User: The target is a tetratricopeptide repeat protein from Oscillatoriophycideae: MAACNNAETLAPNDLNIKDSRGLVRALTGDNKGAIEDFQAFIQGTNNREAEERRQSWINDLENNQNPFTSEELDKLKKESESN
The starting binder is a nanobody, numbered sequentially along its chain: QVQLVESGGGLVQAGGSLRLSCAASGNISGASIMGWYRQTPGSQRELVATIVSKDGRFAGNTNYVDSVKGRFTISGDNAKNTVYLQMSSLKPEDTAVYYCNLLYILVERGRLDDYWGQGTQVTVSS

The two are predicted to dock like this:
Amino acid sequence: MAACNNAETLAPNDLNIKDSRGLVRALTGDNKGAIEDFQAFIQGTNNREAEERRQSWINDLENNQNPFTSEELDKLKKESESN
Amino acid sequence: QVQLVESGGGLVQAGGSLRLSCAASGNISGASIMGWYRQTPGSQRELVATIVSKDGRFAGNTNYVDSVKGRFTISGDNAKNTVYLQMSSLKPEDTAVYYCNLLYILVERGRLDDYWGQGTQVTVSS
């Protein structure tokens, strides 16, 4: 557990890159890689709400459930449009 | 810029089949999700099926809403930049406007770009 953790805070763009790659990995069947990317996001952010959201995605992926429902994708699309 | 054009909608009897097509006029290489959503009046748009494109190829990674599993099949034709939704064993509950969607995942920029077609009506008579 501890050996897989990275406590380094990441820049905002680096966090977005982890999110985007994690999403691609989840959608292409690489659940382990997706979980690694979302865990890296969690360890690199100080935003508790963002952390909890990625933890929810990780939990779904670990249970072979798709966290990227139509509602979740719509939220991500709207958030991307605001940036 | 990407333009999406749907076709193949229409009126069909329950138990029948239809094939929807969505042609993309732009570059769909890289990491993207193409798929189909549907909407009835007064309801939110519902995801129906998705297929992942990676490195300019449809990867065959697909996802379906439970209500269409075993009845609908999404596929892609790389040469035509076109995604298909083969709909079989159609039910009146499948009546909706079907929209094609393309979501680009721009990993190096950390953002998503979203494109929609104009929609095609599918009506399943009982």
């Amino acid at each position: 557990m501890a050996a897989c953790n990275n406590a380094e805070t990441l820049a905002p763009n680096d966090l977005n890159i982890k999110d985007s790659r994690g999403l691609v990995r989840a959608l292409t069947g690489d659940n382990k890689g997706a979980i690694e990317d979302f865990q890296a996001f969690i360890q690199g952010t100080n935003n508790r709400e963002a952390e909890e959201r990625r933890q929810s995605w990780i939990n779904d992926l670990e249970n072979n459930q798709n966290p990227f429902t139509s509602e979740e994708l719509d939220k991500l699309k709207k958030e991307s449009e605001s940036n | 810029q990407v333009q999406l054009v749907e076709s193949g909608g229409g009126l069909v009897q329950a138990g029948g089949s239809l094939r929807l097509s969505c042609a993309a006029s732009g570059n769909i290489s890289g990491a993207s999700i193409m798929g189909w959503y549907r909407q009835t009046p007064g309801s939110q748009r519902e995801l129906v099926a998705t297929i992942v494109s990676k490195d300019g190829r449809f990867a065959g990674n697909t996802n379906y809403v439970d209500s269409v599993k075993g009845r609908f099949t999404i596929s892609g034709d790389n040469a035509k930049n076109t995604v298909y939704l083969q709909m079989s064993s159609l039910k009146p509950e499948d009546t909706a406007v079907y929209y094609c969607n393309l979501l680009y995942i721009l990993v190096e920029r950390g953002r998503l770009d979203d494109y929609w077609g104009q929609g095609t009506q599918v009506t399943v008579s009982s």
Where do they meet?

Model: Mainly on helical target residues from N13 to T28 and from S70 to E81, where hydrophobic L23, V24, L27, L73 and L76 lie among polar and charged neighbours. All structures and binding effects here are computed, not measured.

User: Binder Y104, in CDR3, has no steady target contact. What does Y104K do to binding?

Model: It brings a predicted improvement and joins the parent sequence, the best design so far. Lysine makes no steady contact either, so contacts don't explain the gain.

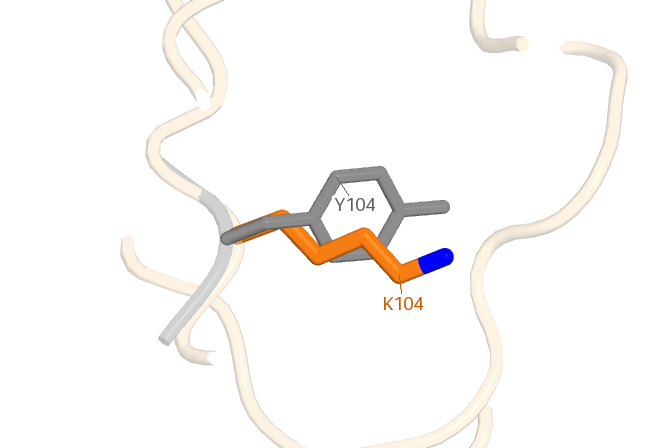
Y104K, with no target residue near enough to draw; close-ups show old side chains in gray, new ones in orange and target residues in blue. Here and below, any dashes link polar atoms that lie close in one sampled model; the text follows the consensus of the predictions, so the two can differ.

User: In CDR3, V107 packs against target S20 and R21, while G110 grazes N16, I17 and S20. True or false: V107Q with G110H favors binding.

Model: False; predicted binding falls sharply. H110 hydrogen-bonds to target N16 and D19, but Q107 loses R21 and the pose shifts. Either substitution could be responsible.

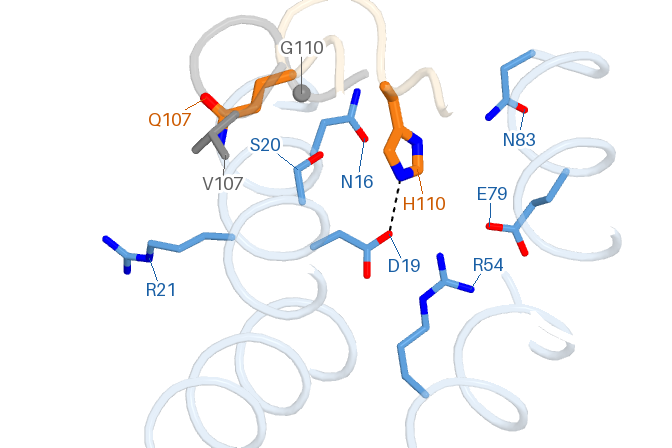
V107Q and G110H near target N16, D19, S20 and R21.

User: CDR1's I33 rests on target L27, and G110 only skims the surface. Would I33L with G110R bind better or worse?

Model: Worse, in the model. L33 keeps L27, and R110 forms a salt bridge with target D19 but sits near the like-charged R54. The pose shifts, and binder A31 leaves target V24, possibly offsetting the new bridge.

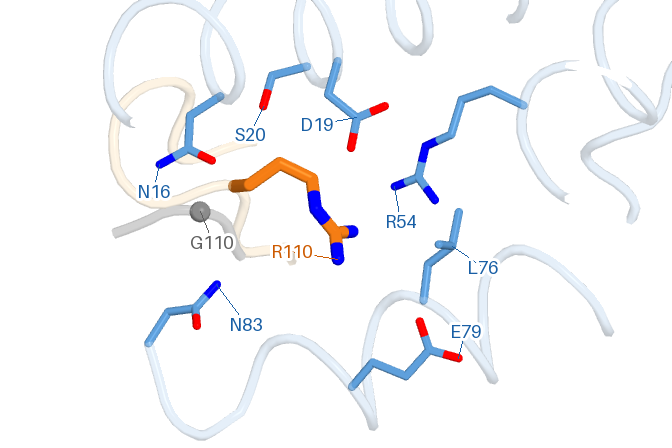
G110R near target N16, D19 and R54, with the old binder laid onto the new pose.

User: N101, in CDR3, lightly touches target K77. How would N101R fare?

Model: Likely worse than the parent sequence. Arginine pairs with target D74, but binder D114 loses its salt bridge to K77, apparently a poor trade.

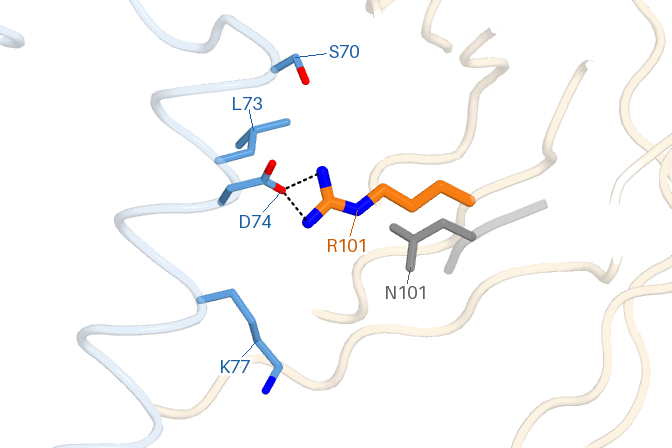
N101R near target D74 and K77.

User: Does G110E alone, replacing that light touch on target N16, I17 and S20, make a better or worse binder?

Model: A much worse one by prediction, with no reliable pose. The loop may need glycine's small size or flexibility.

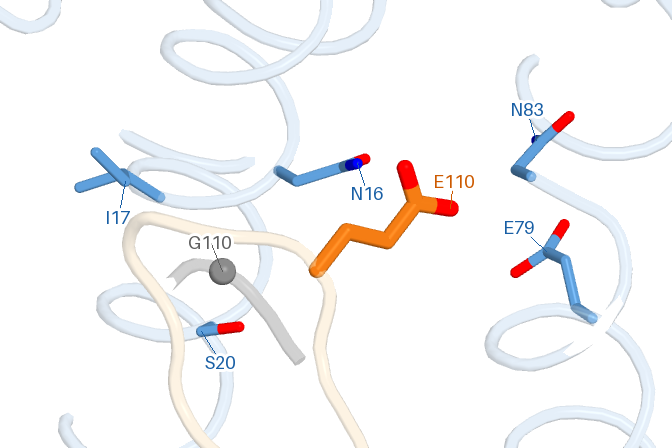
G110E near target N16, I17 and S20, laid onto the earlier design's pose.

User: What is the verdict on V107L, where valine meets target S20 and R21?

Model: Unfavorable; predicted binding goes down. Leucine keeps both partners, but the pose shifts and binder A31 and V52 lose target V24 and L27. Valine's compact shape probably fits better.

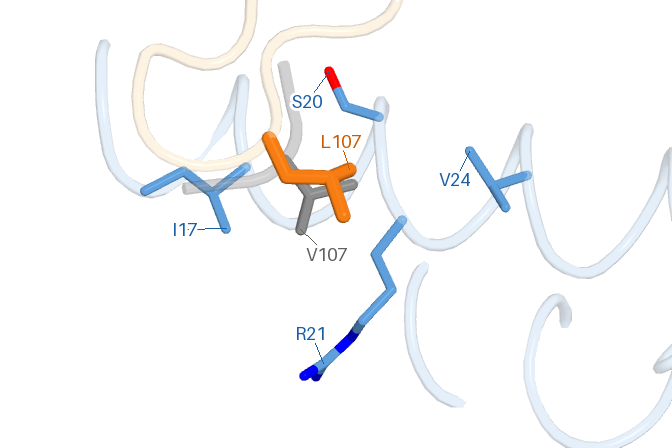
V107L near target S20, R21 and V24.

User: In CDR3, L103 packs against target K77 and E108 brushes I17. What comes of L103P with E108D?

Model: A large predicted reduction, with no dependable pose. Proline may distort the loop, though its effect can't be separated from aspartate's.

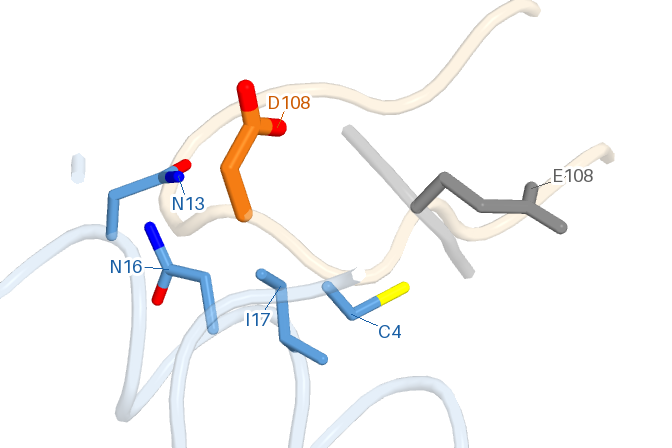
E108D near target N13, N16 and I17, laid onto the earlier design's pose.

User: CDR3's I105 sits against target L23 and V24. True or false: I105W favors binding.

Model: False; modelled binding drops steeply and no convincing pose emerges. Tryptophan is probably too bulky for this hydrophobic patch.

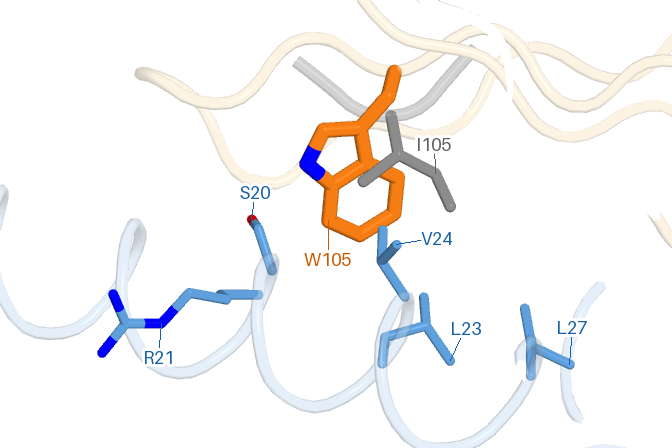
I105W near target L23, V24 and L27.

User: R111, in CDR3, just reaches target S20. Would R111N bind better or worse?

Model: Neither; the prediction is about the same, and the parent sequence stays. Asparagine also grazes S20, suggesting that arginine's charge matters little here.

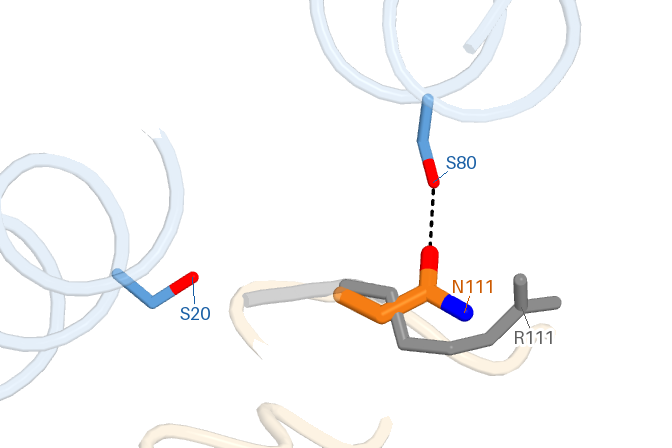
R111N near target S20 and S80.

User: CDR1's A31 contacts target V24, and L103 contacts K77. How would A31V with L103W fare?

Model: Likely far better, and both enter the parent sequence. V31 covers target V24 and T28, while W103 covers L76 and K77. Framework Y37, L47 and N63 also gain contacts. Both larger side chains plausibly bury more surface, but neither can take the credit alone.

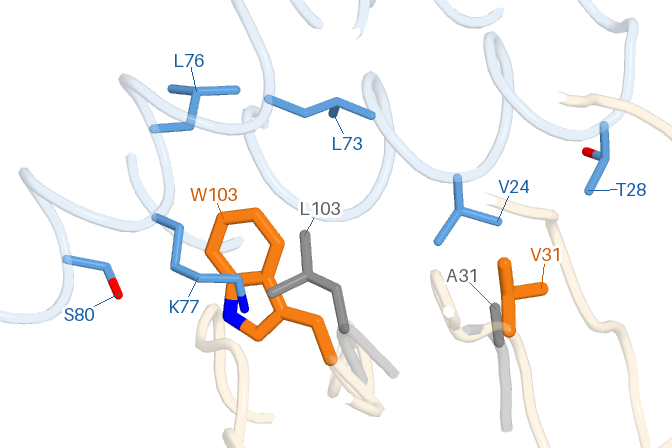
A31V and L103W near target V24, T28, L76 and K77.

User: W103 now lies on target L76 and K77, and V107 on S20, R21 and V24. Does W103L with V107I make a better or worse binder?

Model: A far worse one, as computed. L103 loses L76 and I107 loses S20. Thinner packing at either position could explain it.

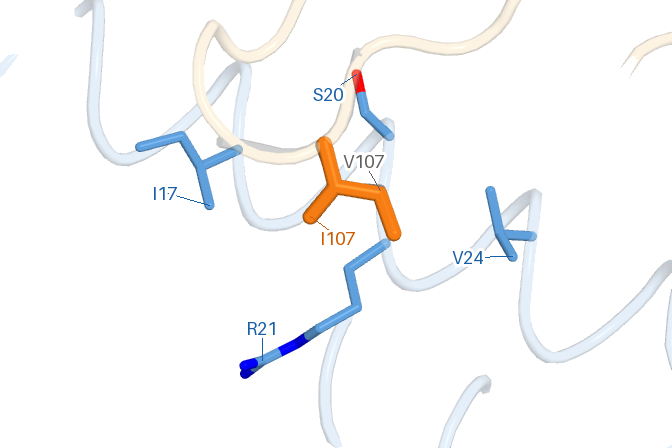
V107I near target S20, R21 and V24.

User: I33 contacts target L27 and L73, while CDR3's L106 skims S20. What is the verdict on I33L with L106F?

Model: Strongly unfavorable in the prediction. L33 gives up L27, F106 still only skims S20, and binder I105 and R111 lose their hold on S20. Either change may unsettle the fit along that helix.

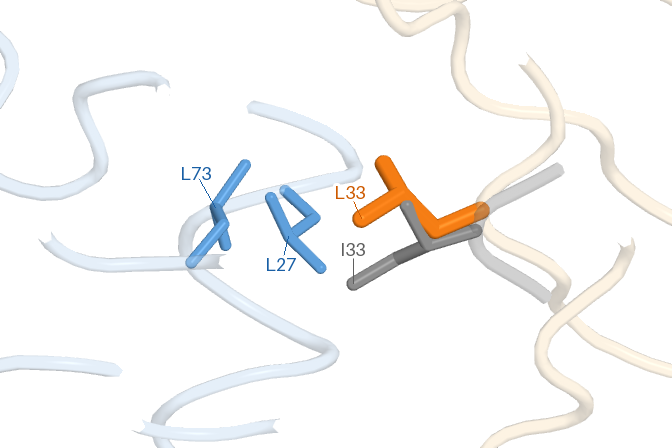
I33L near target L27 and L73.

User: CDR2's T50 grazes target L73, and N101 now hydrogen-bonds to K77. What does T50N with N101E do?

Model: Predicted binding falls a long way. N50 only brushes target S70, and although E101 forms a salt bridge with K77, binder L47 loses target D74 and binder N63 loses its bond to F68's backbone. The weakened framework contacts may outweigh the charge pair.

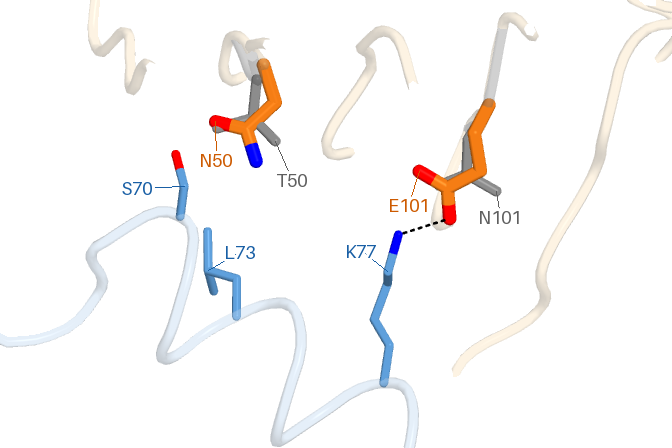
T50N and N101E near target S70, L73 and K77.

User: W103 rests on target L76 and K77, and G110 skims N16, I17 and S20. True or false: W103L with G110P favors binding.

Model: False; it is expected to bind far worse. The pose shifts, L103 has no steady contact, and P110 only grazes N16. Losing the ring and stiffening the loop could both contribute.

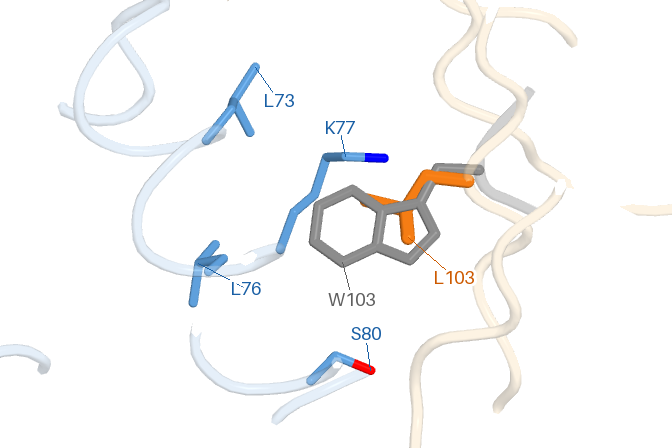
W103L near target L73, L76 and K77.

User: Would G110N, at that same lightly touching glycine, bind better or worse?

Model: Much worse, by prediction. Asparagine meets target N16 and hydrogen-bonds to S20, but binder I105 and R111 lose S20. The added side chain seems to displace its neighbours.

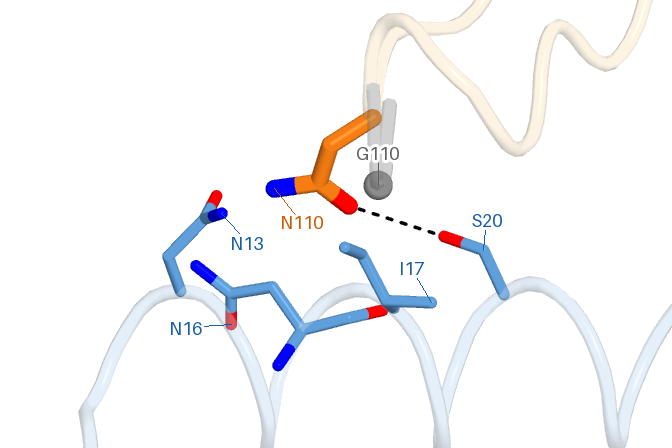
G110N near target N16, I17 and S20.

User: How would a nonpolar residue fare at that glancing contact, with G110L?

Model: Likely far worse. Leucine packs against target N16, and the same S20 contacts disappear, which points to size or backbone shape more than polarity.

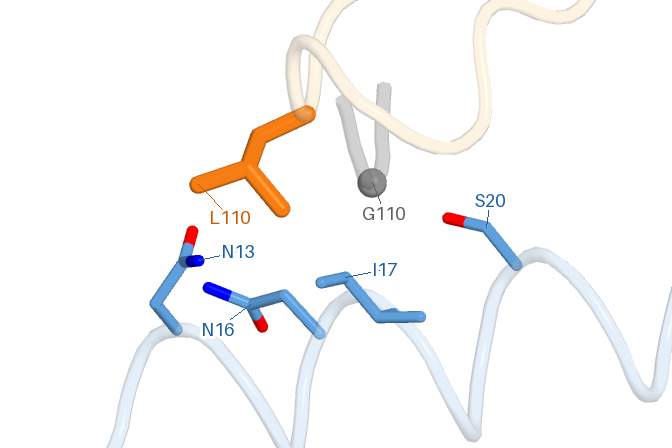
G110L near target N16, I17 and S20.

User: R109, in CDR3, brushes target N13 and I17. Does R109L make a better or worse binder?

Model: A better one in the model, so it joins the parent sequence. Leucine touches the same residues just as lightly, while binder D114 gains packing against target K77. The effect may be indirect; local contacts don't explain it.

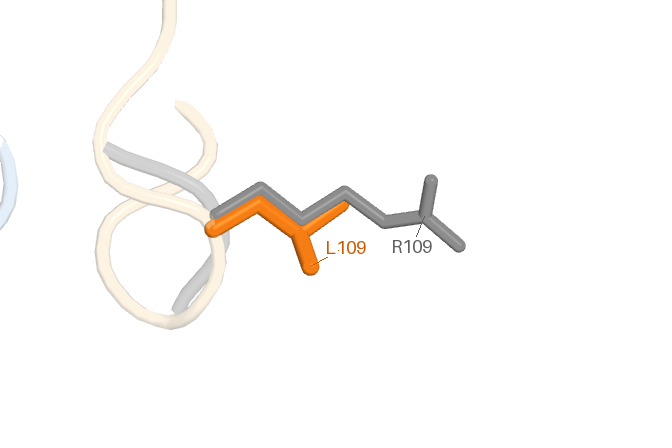
R109L, with no target residue near enough to draw.

User: CDR3's L112 now only grazes target S20 and L23. What is the verdict on L112Y?

Model: Unfavorable; predicted binding drops sharply. Tyrosine reaches target S80, but binder V31, Q44 and L47 lose target T28, K78 and L73, respectively. The ring may nudge the whole binder out of position.

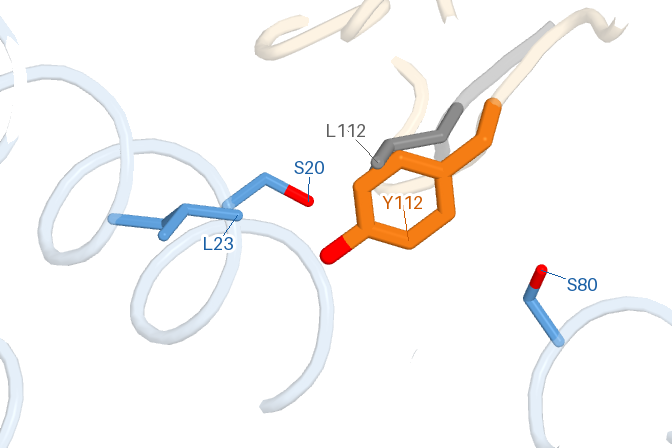
L112Y near target S20, L23 and S80.

User: What does G110S do, putting a small side chain where glycine skims target N16, I17 and S20?

Model: It causes a large predicted reduction. Serine contacts N16 and hydrogen-bonds to I17's backbone, yet binder I105 loses S20 and framework contacts slip. Even serine seems more than this position tolerates.

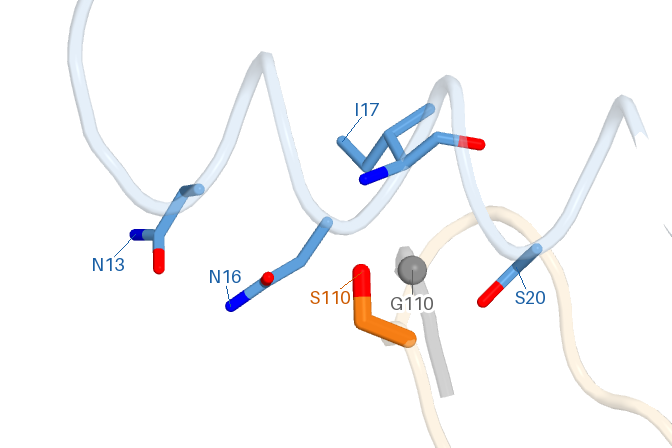
G110S near target N16, I17 and S20.

User: Which design is best overall?

Model: The one carrying A31V, L103W, Y104K and R109L, predicted to bind far better than the start, with a confidently modelled interface: QVQLVESGGGLVQAGGSLRLSCAASGNISGVSIMGWYRQTPGSQRELVATIVSKDGRFAGNTNYVDSVKGRFTISGDNAKNTVYLQMSSLKPEDTAVYYCNLWKILVELGRLDDYWGQGTQVTVSS

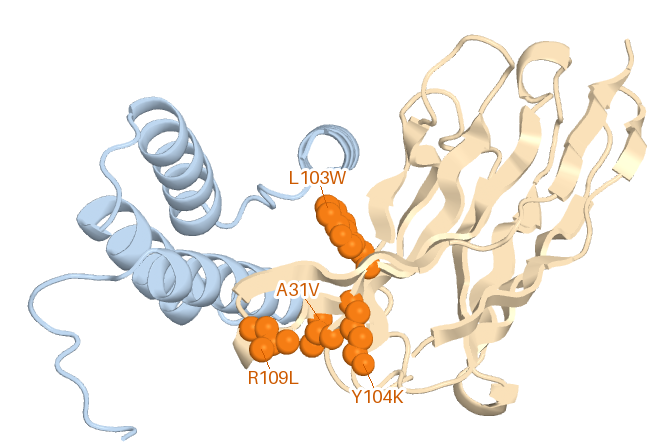
The final complex, with the target pale blue, the binder pale orange and side chains that differ from the start as orange spheres.

User: What does this target want from a binder?

Model: The predictions favor compact, branched hydrophobic side chains along target S20 to T28, supplied by binder V31, I33, V52, I105 and V107. They favor tryptophan at binder 103 against target L76 and K77, though its gain comes together with V31. Binder N101 and D114 give K77 a hydrogen bond and a salt bridge, while framework Y37, Q44, L47, N63, Y64 and W116 engage the stretch from target F68 to K78. Lysine at binder 104 and leucine at 109 are favored despite little direct contact.

The predictions also favor keeping glycine at 110 and avoiding extra bulk at 105, 107 and 112. A new hydrogen bond or salt bridge appears to be a poor bargain here when it costs existing contacts.